# Designing a minibinder for a DUF1934 domain

The site on this DUF1934 domain-containing protein from Fusobacteriota mixes aromatic and aliphatic side chains with charged ones, spread over strands and loops. A binder has to cover the greasy surface without stranding the polar groups beside it. All structures and binding outcomes here are computer predictions, not measurements.

Target sequence: MKLRVKTTDSFGENYDKTFEATKEESNVGIKYTYSDEHAKVRIFILKDKIQIIRDGDIRSNKLLKENQKTSFAYKASYMSRNFEIFTKSLTIVDKKISAVYSIFEEDEILNELTLDIIEL

Starting binder, 68 residues: PFELFKEVIAMYLGEDEAIAVYIDKEGETRKGFFKREGKEFVLVKSYKIDDEKELYYQYKRVLSRALR

Structure prediction before any mutation:
Amino acid sequence: MKLRVKTTDSFGENYDKTFEATKEESNVGIKYTYSDEHAKVRIFILKDKIQIIRDGDIRSNKLLKENQKTSFAYKASYMSRNFEIFTKSLTIVDKKISAVYSIFEEDEILNELTLDIIEL
Amino acid sequence: PFELFKEVIAMYLGEDEAIAVYIDKEGETRKGFFKREGKEFVLVKSYKIDDEKELYYQYKRVLSRALR
């Protein structure tokens, strides 16, 4: 199946890519799996959260929970760091997931992003 | 892989491009733009960062792209 992943950020940068993905549905949630140039990506759509895990040359773990500050770990050969995410909104509506969140380093805001994940 | 760097402050590594904020071997803080040519990334352009506010801005921008 095809999965469209879009972001915009506070620097005015846009990302919009469509991947060939596999979808797994269960009574606990939805899992999308695809690959980008650096990692295998797994997106877990759960009752009250989204978890995005990248595993490869870049390893990262983002957790998005509405109105909560959560952990974001990032590891690559050139750096290894832990960040925090605060999610302002998280909407899961038929084949579209939308989130608005900020990334922090030591209580300093690094970026504000809008994320859309669209099943095509 | 990047022999130009004494230290990497932030780096985005893409499929065919890379962008880094780094300290060069002469101790200067720079932002560099790289493009893949075959198996290697080749410096296309760079500029010196003299100002601490500009450095923090570029740090956040490059890092944010890597974290996206």
């Amino acid at each position: 199946m095809k999965l469209r992943v879009k972001t915009t950020d506070s620097f005015g940068e846009n990302y919009d890519k469509t991947f060939e993905a596999t979808k797994e549905e269960s009574n606990v949630g939805i899992k999308y799996t695809y690959s980008d140039e650096h990692a295998k990506v797994r997106i877990f759509i759960l009752k009250d959260k989204i978890q995005i895990i990248r595993d490869g040359d870049i390893r990262s773990n983002k957790l998005l929970k509405e109105n909560q500050k959560t952990s974001f770990a990032y590891k690559a050969s050139y750096m290894s760091r832990n960040f925090e995410i605060f999610t302002k909104s998280l909407t899961i509506v038929d084949k579209k997931i939308s989130a608005v969140y900020s990334i922090f380093e030591e209580d300093e805001i690094l970026n504000e992003l809008t994320l859309d994940i669209i099943e095509l | 892989p990047f022999e130009l760097f004494k230290e990497v402050i932030a780096m985005y590594l893409g499929e065919d491009e890379a962008i880094a904020v780094y300290i060069d071997k002469e101790g200067e803080t720079r932002k560099g733009f790289f493009k893949r040519e075959g198996k290697e990334f080749v410096l296309v352009k760079s500029y010196k960062i003299d100002d601490e506010k500009e450095l923090y801005y570029q740090y956040k921008r490059v890092l944010s792209r890597a974290l996206r």

The binder meets the target mainly through its first strand and its C-terminal helix. Each mutant is built on the best design so far and compared with it, and substitutions always refer to the binder.

## The helix face and the first strand

A66M enlarges a helix residue whose backbone hydrogen-bonds to target Y74. Predicted affinity is lower than for the starting design. The methionine packs against target Y74 and M79, but the hydrogen bond disappears and binder L63 shifts from target M79 to L110. The extra bulk may displace a useful neighbour.

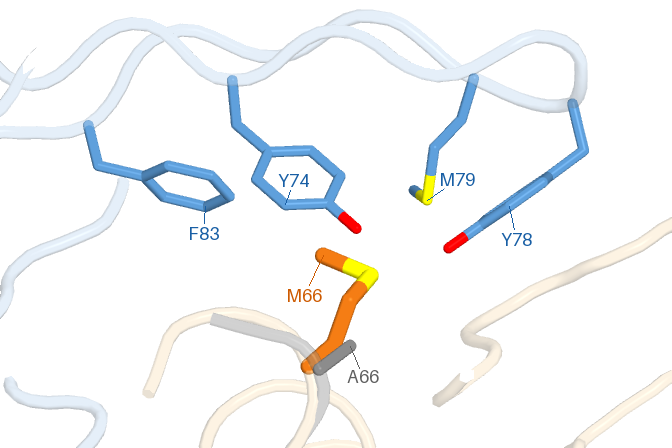
A66M beside target Y74, Y78, M79 and F83, with the old side chain gray, the new one orange and target residues blue. Dashes in these pictures mark polar contacts in a single prediction; a bond that most other predictions lack is treated as absent in the text.

K60P+L67K replaces a lysine resting on target L110 and a leucine nestled among target F72, Y74, F83 and I103. With this pair, engagement is predicted to be severely impaired. No reliable bound structure emerges. Proline could disrupt the helix and lysine would bring charge into a hydrophobic pocket, so either may be responsible.

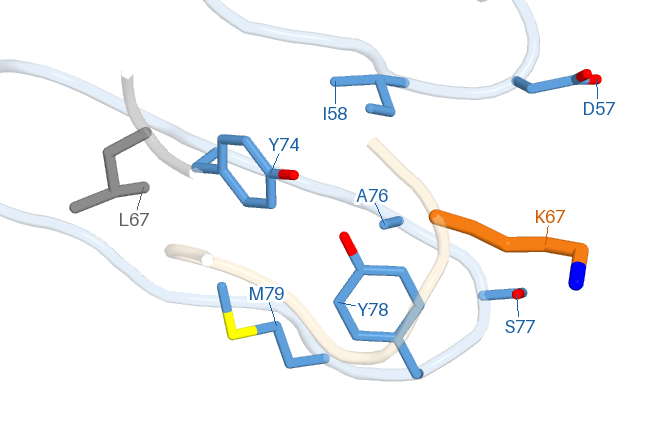
L67K, overlaid on the earlier design's pose, with target D57, I58, Y74 and M79.

L13I+K60R changes the same lysine along with a strand residue whose backbone bonds to target H38. Predicted affinity improves, and this becomes the best design so far. Binder I13 keeps the bond and adds contact with target Y78, while R60 lies against target F11 and L110 and hydrogen-bonds to the L110 backbone. Both gains are plausible contributors.

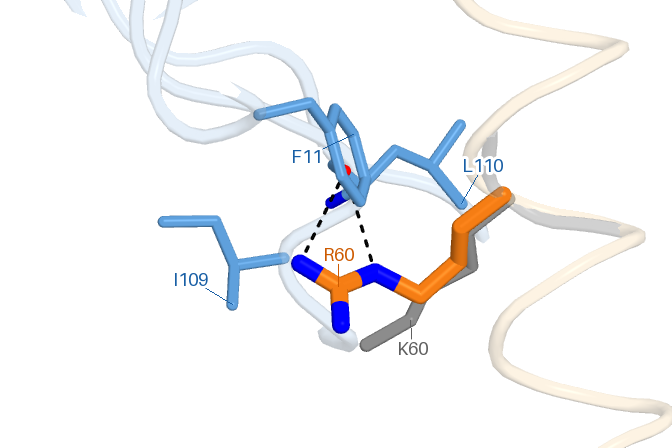
K60R with target F11, I109 and L110.

L63M alters a helix residue touching target M79 and F83. It seems to enhance affinity in the prediction and is carried forward. The methionine keeps only the M79 contact. Binder Y59 gains packing on target L110 but loses its hydrogen bond to target R81, and binder A66 loses its bond to target Y74. These contacts do not readily explain the gain, though a flexible side chain may let the helix settle better.

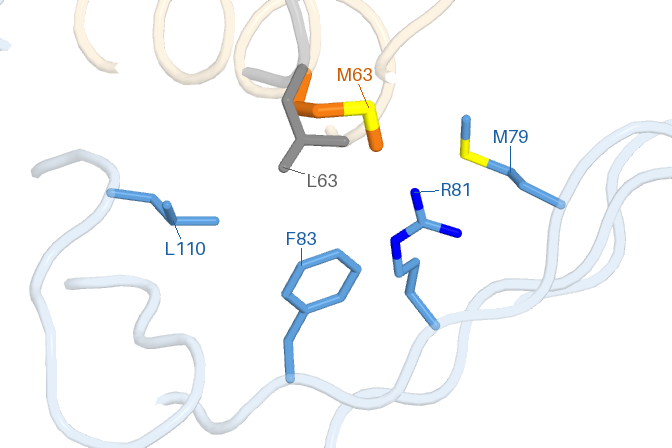
L63M among target M79, R81, F83 and L110.

Y59F+R60E removes the hydroxyl that bonds to target E105 and reverses the charge of the arginine on target F11 and L110. Predicted affinity is far lower than for the best design so far. The complex cannot be modelled with confidence. Both side chains lose their hydrogen-bond donors, and the new carboxylate may be repelled by target E105 and E108.

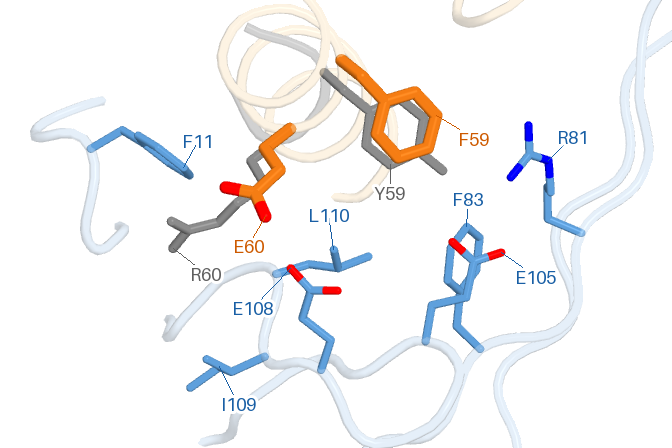
Y59F+R60E with target F11, E105, E108 and L110.

S64D changes a serine that fits against target F11 and N111 and hydrogen-bonds to the latter. If the binder takes on this aspartate, engagement is expected to be badly impaired. No dependable pose is found. The spot is probably too tight and too sheltered from water for a larger, charged group.

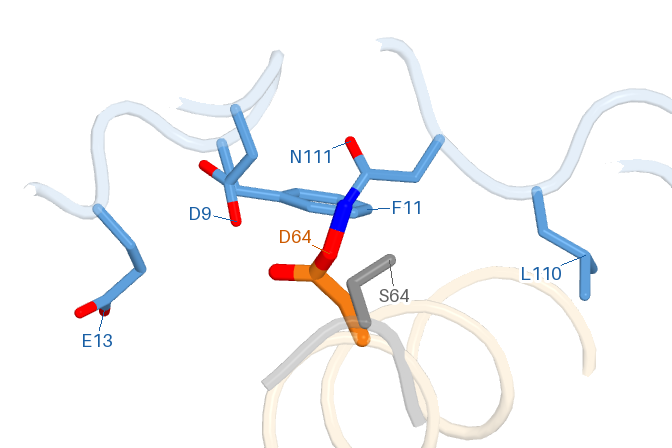
S64D with target D9, F11, E13, L110 and N111.

## The C-terminal arginines and the strand region

A10E+R68I replaces a strand alanine that grazes target M79 and the terminal arginine, which pairs with target E13 and leans on target Y15. Predicted affinity is heavily compromised. With no trustworthy pose, the cause is uncertain: the glutamate may fit poorly near M79, and isoleucine cannot form the salt bridge.

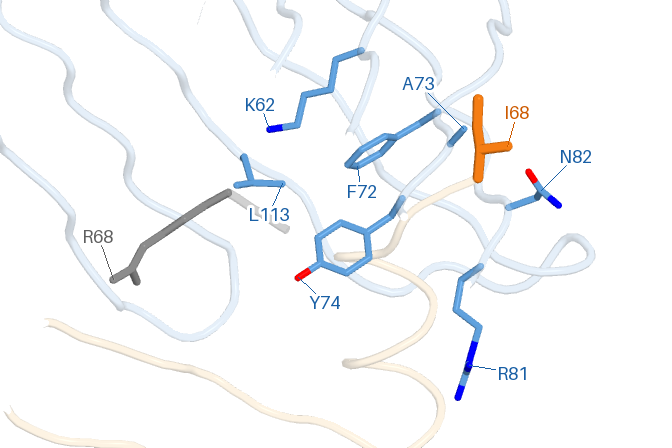
R68I, overlaid on the earlier design's pose, with target K62, F72, Y74 and L113.

E15K+R65H changes a loop glutamate at the fringe of target E37 and an arginine salt-bridged to target E13. The pair seems to diminish computed affinity. The lysine still hardly reaches E37, the histidine merely rests against E13, and binder I13 loses its packing on target H38. The missing salt bridge is a likely cost, since histidine is shorter and mostly neutral.

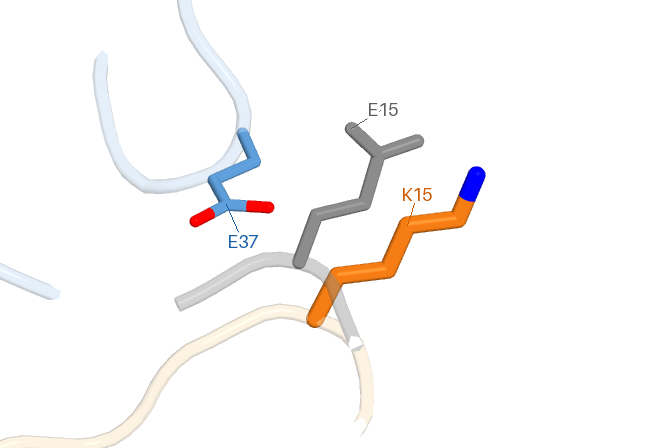
E15K near target E37.

I9L+R68H alters a strand residue whose backbone bonds to target R81, plus the terminal arginine on target E13 and Y15. This mutant has lower predicted affinity than the best design so far. Leucine keeps the backbone bond. Histidine gives up the salt bridge and Y15 for hydrogen bonds to target T7 and D9, while binder S64 switches its bond from target N111 to the L110 backbone. The new arrangement may be a poor trade, although I9L could also contribute.

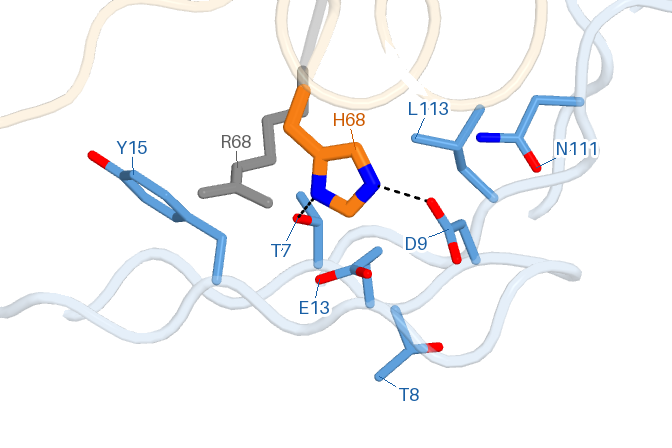
R68H with target T7, D9, E13, Y15 and L113.

R61Y replaces an arginine that lies on target F11 and forms a salt bridge with target E13. With tyrosine here, engagement is predicted to be impaired. The ring touches both residues and hydrogen-bonds to E13, but the charge pairing is gone, as is that of binder R68. A neutral donor is probably a weak substitute for a cation beside this glutamate.

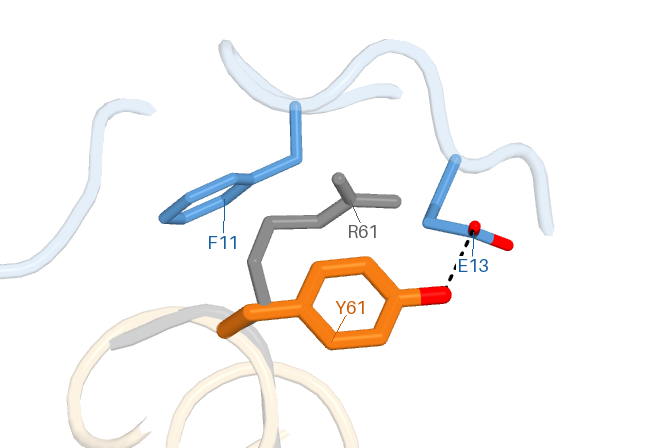
R61Y with target F11 and E13.

## The strand edge and the helix's polar contacts

I13E+R60K changes the isoleucine against target H38 and Y78 and the arginine on target F11 and L110. Predicted affinity is essentially unaltered, and the mutant is not kept. The glutamate retains the backbone bond to H38 and adds a hydrogen bond to Y78, while lysine touches only L110. Either the two effects offset each other or both positions tolerate these residues.

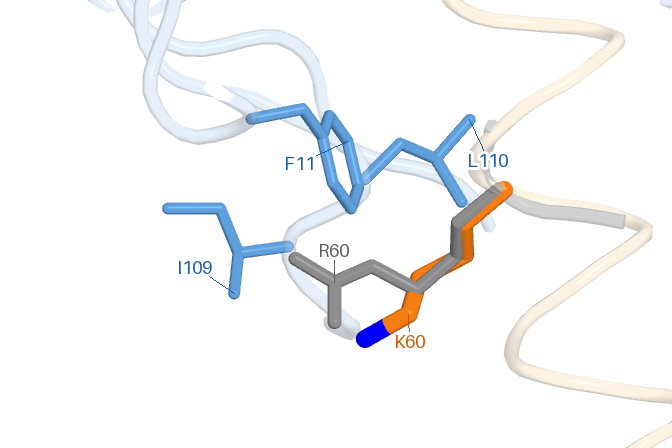
R60K with target F11, I109 and L110.

Y56H shortens a helix residue that hydrogen-bonds to target E108. It seems to leave computed affinity intact, and the tyrosine stays. Histidine only brushes E108, which suggests that this bond adds little, perhaps because water competes for it.

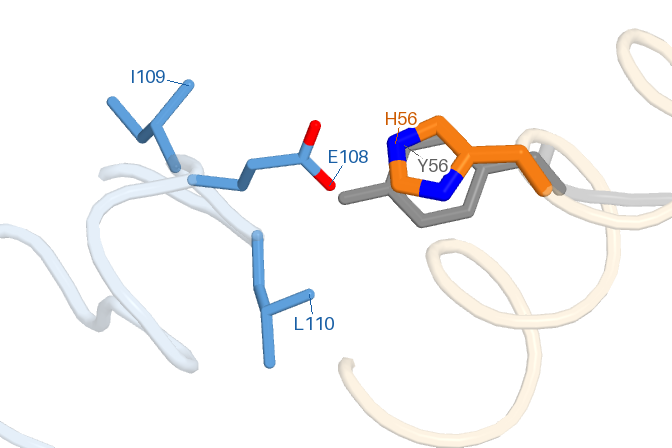
Y56H with target E108, I109 and L110.

V8A+A10I shrinks one strand residue and enlarges another. Both sit at the margin of target M79, and the valine also skims target R81. Predicted affinity is far lower than for the best design so far. No convincing complex forms in the model. Such light contacts say little about why, but the changes may disturb how the strand sits against the target or within the binder.

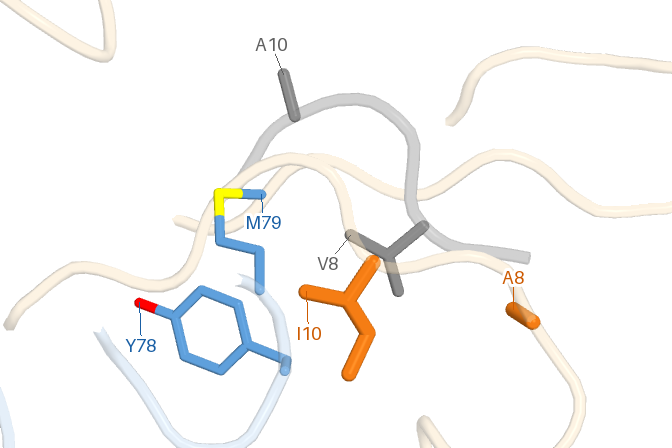
V8A+A10I, overlaid on the earlier design's pose, with target Y78 and M79.

R65K exchanges one cation for another at a salt bridge to target E13. If the binder takes on lysine, engagement is expected to be preserved; the best design so far stands. Lysine maintains the bridge, suggesting that charge matters more here than the exact side chain. Binder R68 loses its own bridge to that glutamate at no evident cost.

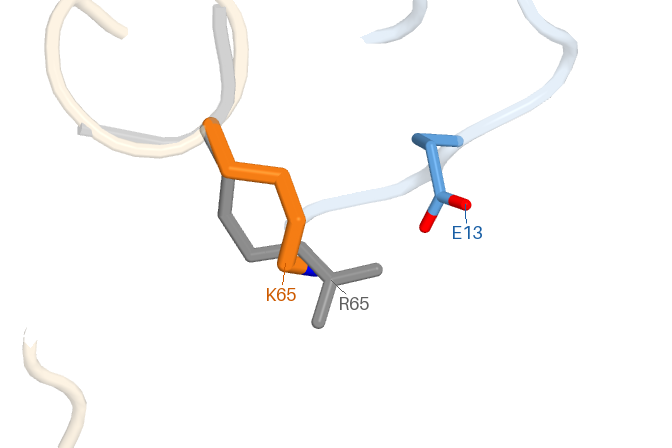
R65K with target E13.

I13V+E15Q trims the residue against target H38 and Y78 and neutralizes the glutamate near target E37. Predicted affinity is about unaltered, so neither is adopted. Valine keeps the isoleucine's contacts and glutamine settles against E37. Any repulsion between the two glutamates appears to be minor.

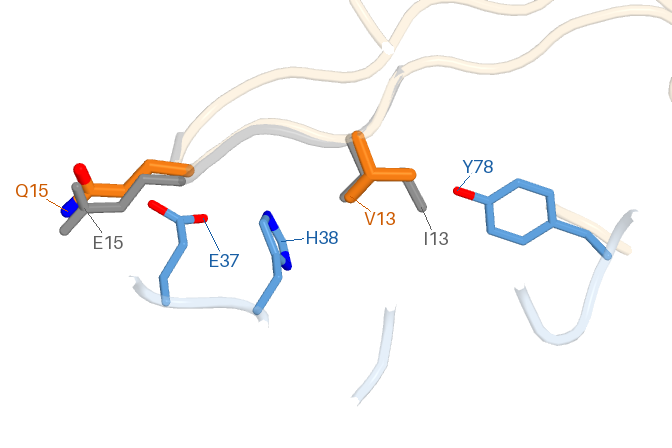
I13V+E15Q with target E37, H38 and Y78.

A10L+S64A enlarges the alanine near target M79 and removes the hydroxyl that bonds to target N111. The pair seems to diminish computed affinity sharply. Binder A64 touches only target F11, and the leucine gains no firm contact. The backbone bonds from binder I9 to target R81 and from binder I13 to target H38 both vanish. Bulk at position 10 may push the strand out of place, but the lost serine bond is also a candidate.

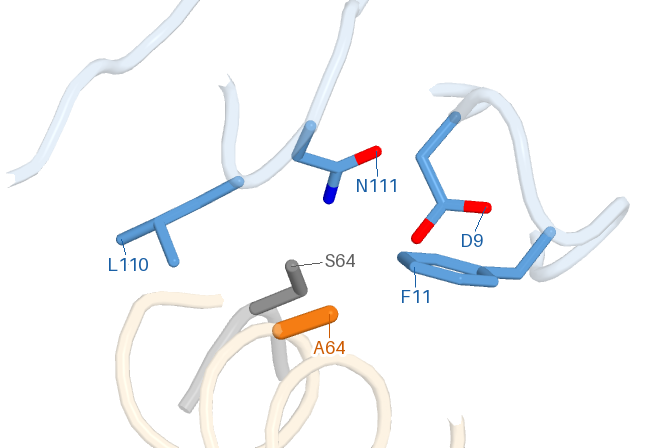
S64A with target D9, F11, L110 and N111.

E15Q+R60M neutralizes both the glutamate near target E37 and the arginine on target F11 and L110. Predicted affinity is lower than for the best design so far. Methionine covers the same residues but cannot donate a hydrogen bond to the L110 backbone, and binder Y57 and Y59 lose packing on target F11 and L110, respectively. Since E15Q was tolerated alongside I13V, R60M is the likelier cause. Lysine was also tolerated without that bond, so the lost charge may matter more.

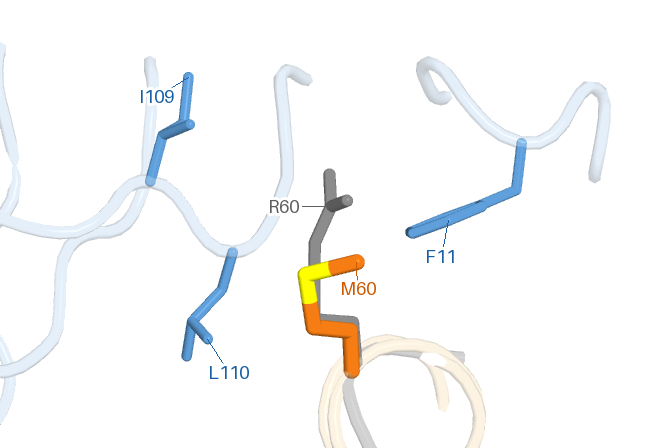
R60M with target F11, I109 and L110.

## The two ends of the chain

P1M+V8L changes the first residue, which has no stable target contact, and the valine that skims target M79 and R81. With both, engagement is predicted to be enhanced, making this the best design so far. Leucine packs against target Y78 and M79, and binder F2 also meets Y78. The methionine makes no lasting contact, so the leucine's longer reach is the more direct explanation, though it is never tested alone.

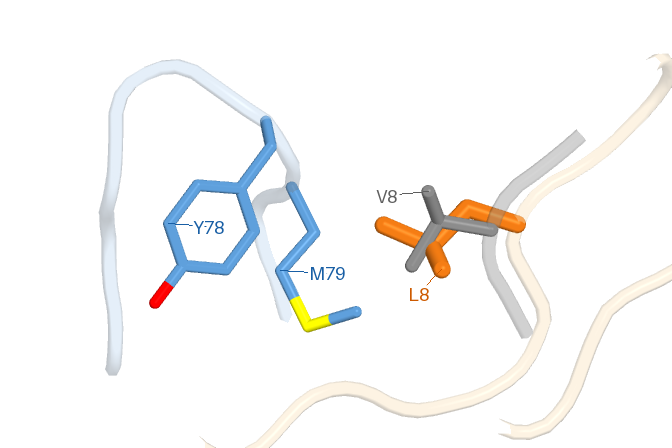
V8L with target Y78 and M79.

A66G+L67S trims an alanine that grazes target Y74 and the leucine among target F72, Y74, F83 and I103. Predicted affinity is severely compromised. Serine keeps the backbone bond to target K62 and touches F72 and Y74, but no longer reaches F83 or I103. Farther away, binder I13 lets go of target H38. An underfilled pocket probably hurts, and glycine may also loosen the helix end.

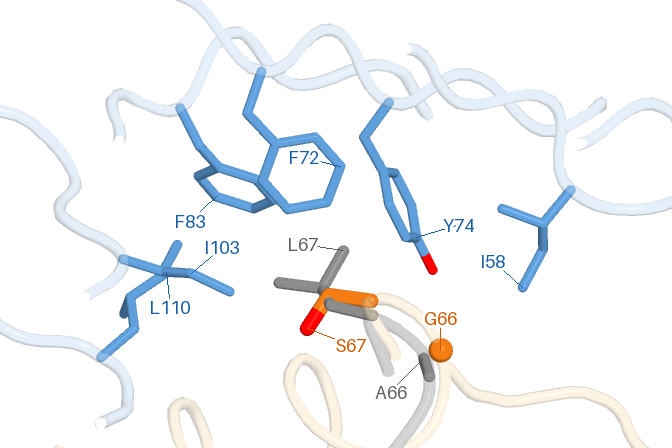
A66G+L67S with target I58, F72, Y74, F83 and I103.

## The whole interface

The best design overall carries P1M+V8L+L13I+K60R+L63M. It is predicted to bind far better than the starting design, with a confidently modelled interface.

Final sequence: MFELFKELIAMYIGEDEAIAVYIDKEGETRKGFFKREGKEFVLVKSYKIDDEKELYYQYRRVMSRALR

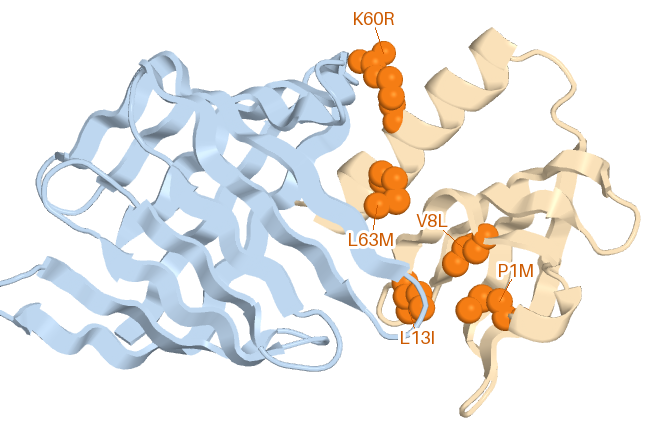
The final complex, with the target pale blue, the binder pale orange and side chains that differ from the start as orange spheres.

On the binder helix, the predictions favor leucine at 67 in the pocket formed by target F72, Y74, F83 and I103, methionine at 63 against target M79, and a small residue at 66. They favor serine at 64, bonded to target N111, and positive charge at 60 beside target F11 and L110. Target E13 is best met by arginine at binder 61 and either arginine or lysine at 65. Binder Y59 and R68 are worth retaining, although they are only ever changed in pairs.

On the binder strand, the predictions favor backbone bonds from positions 9 and 13 to target R81 and H38, with leucine at 8 covering target Y78 and M79. The side chains at binder 13, 15 and 56 appear to allow more freedom.

The clearest things to avoid are aspartate at binder 64, methionine at 66 and tyrosine in place of the charge at 61. Paired substitutions also argue, less directly, against anything larger than alanine at 10, polar residues at 67, and proline, acidic or uncharged residues at 60.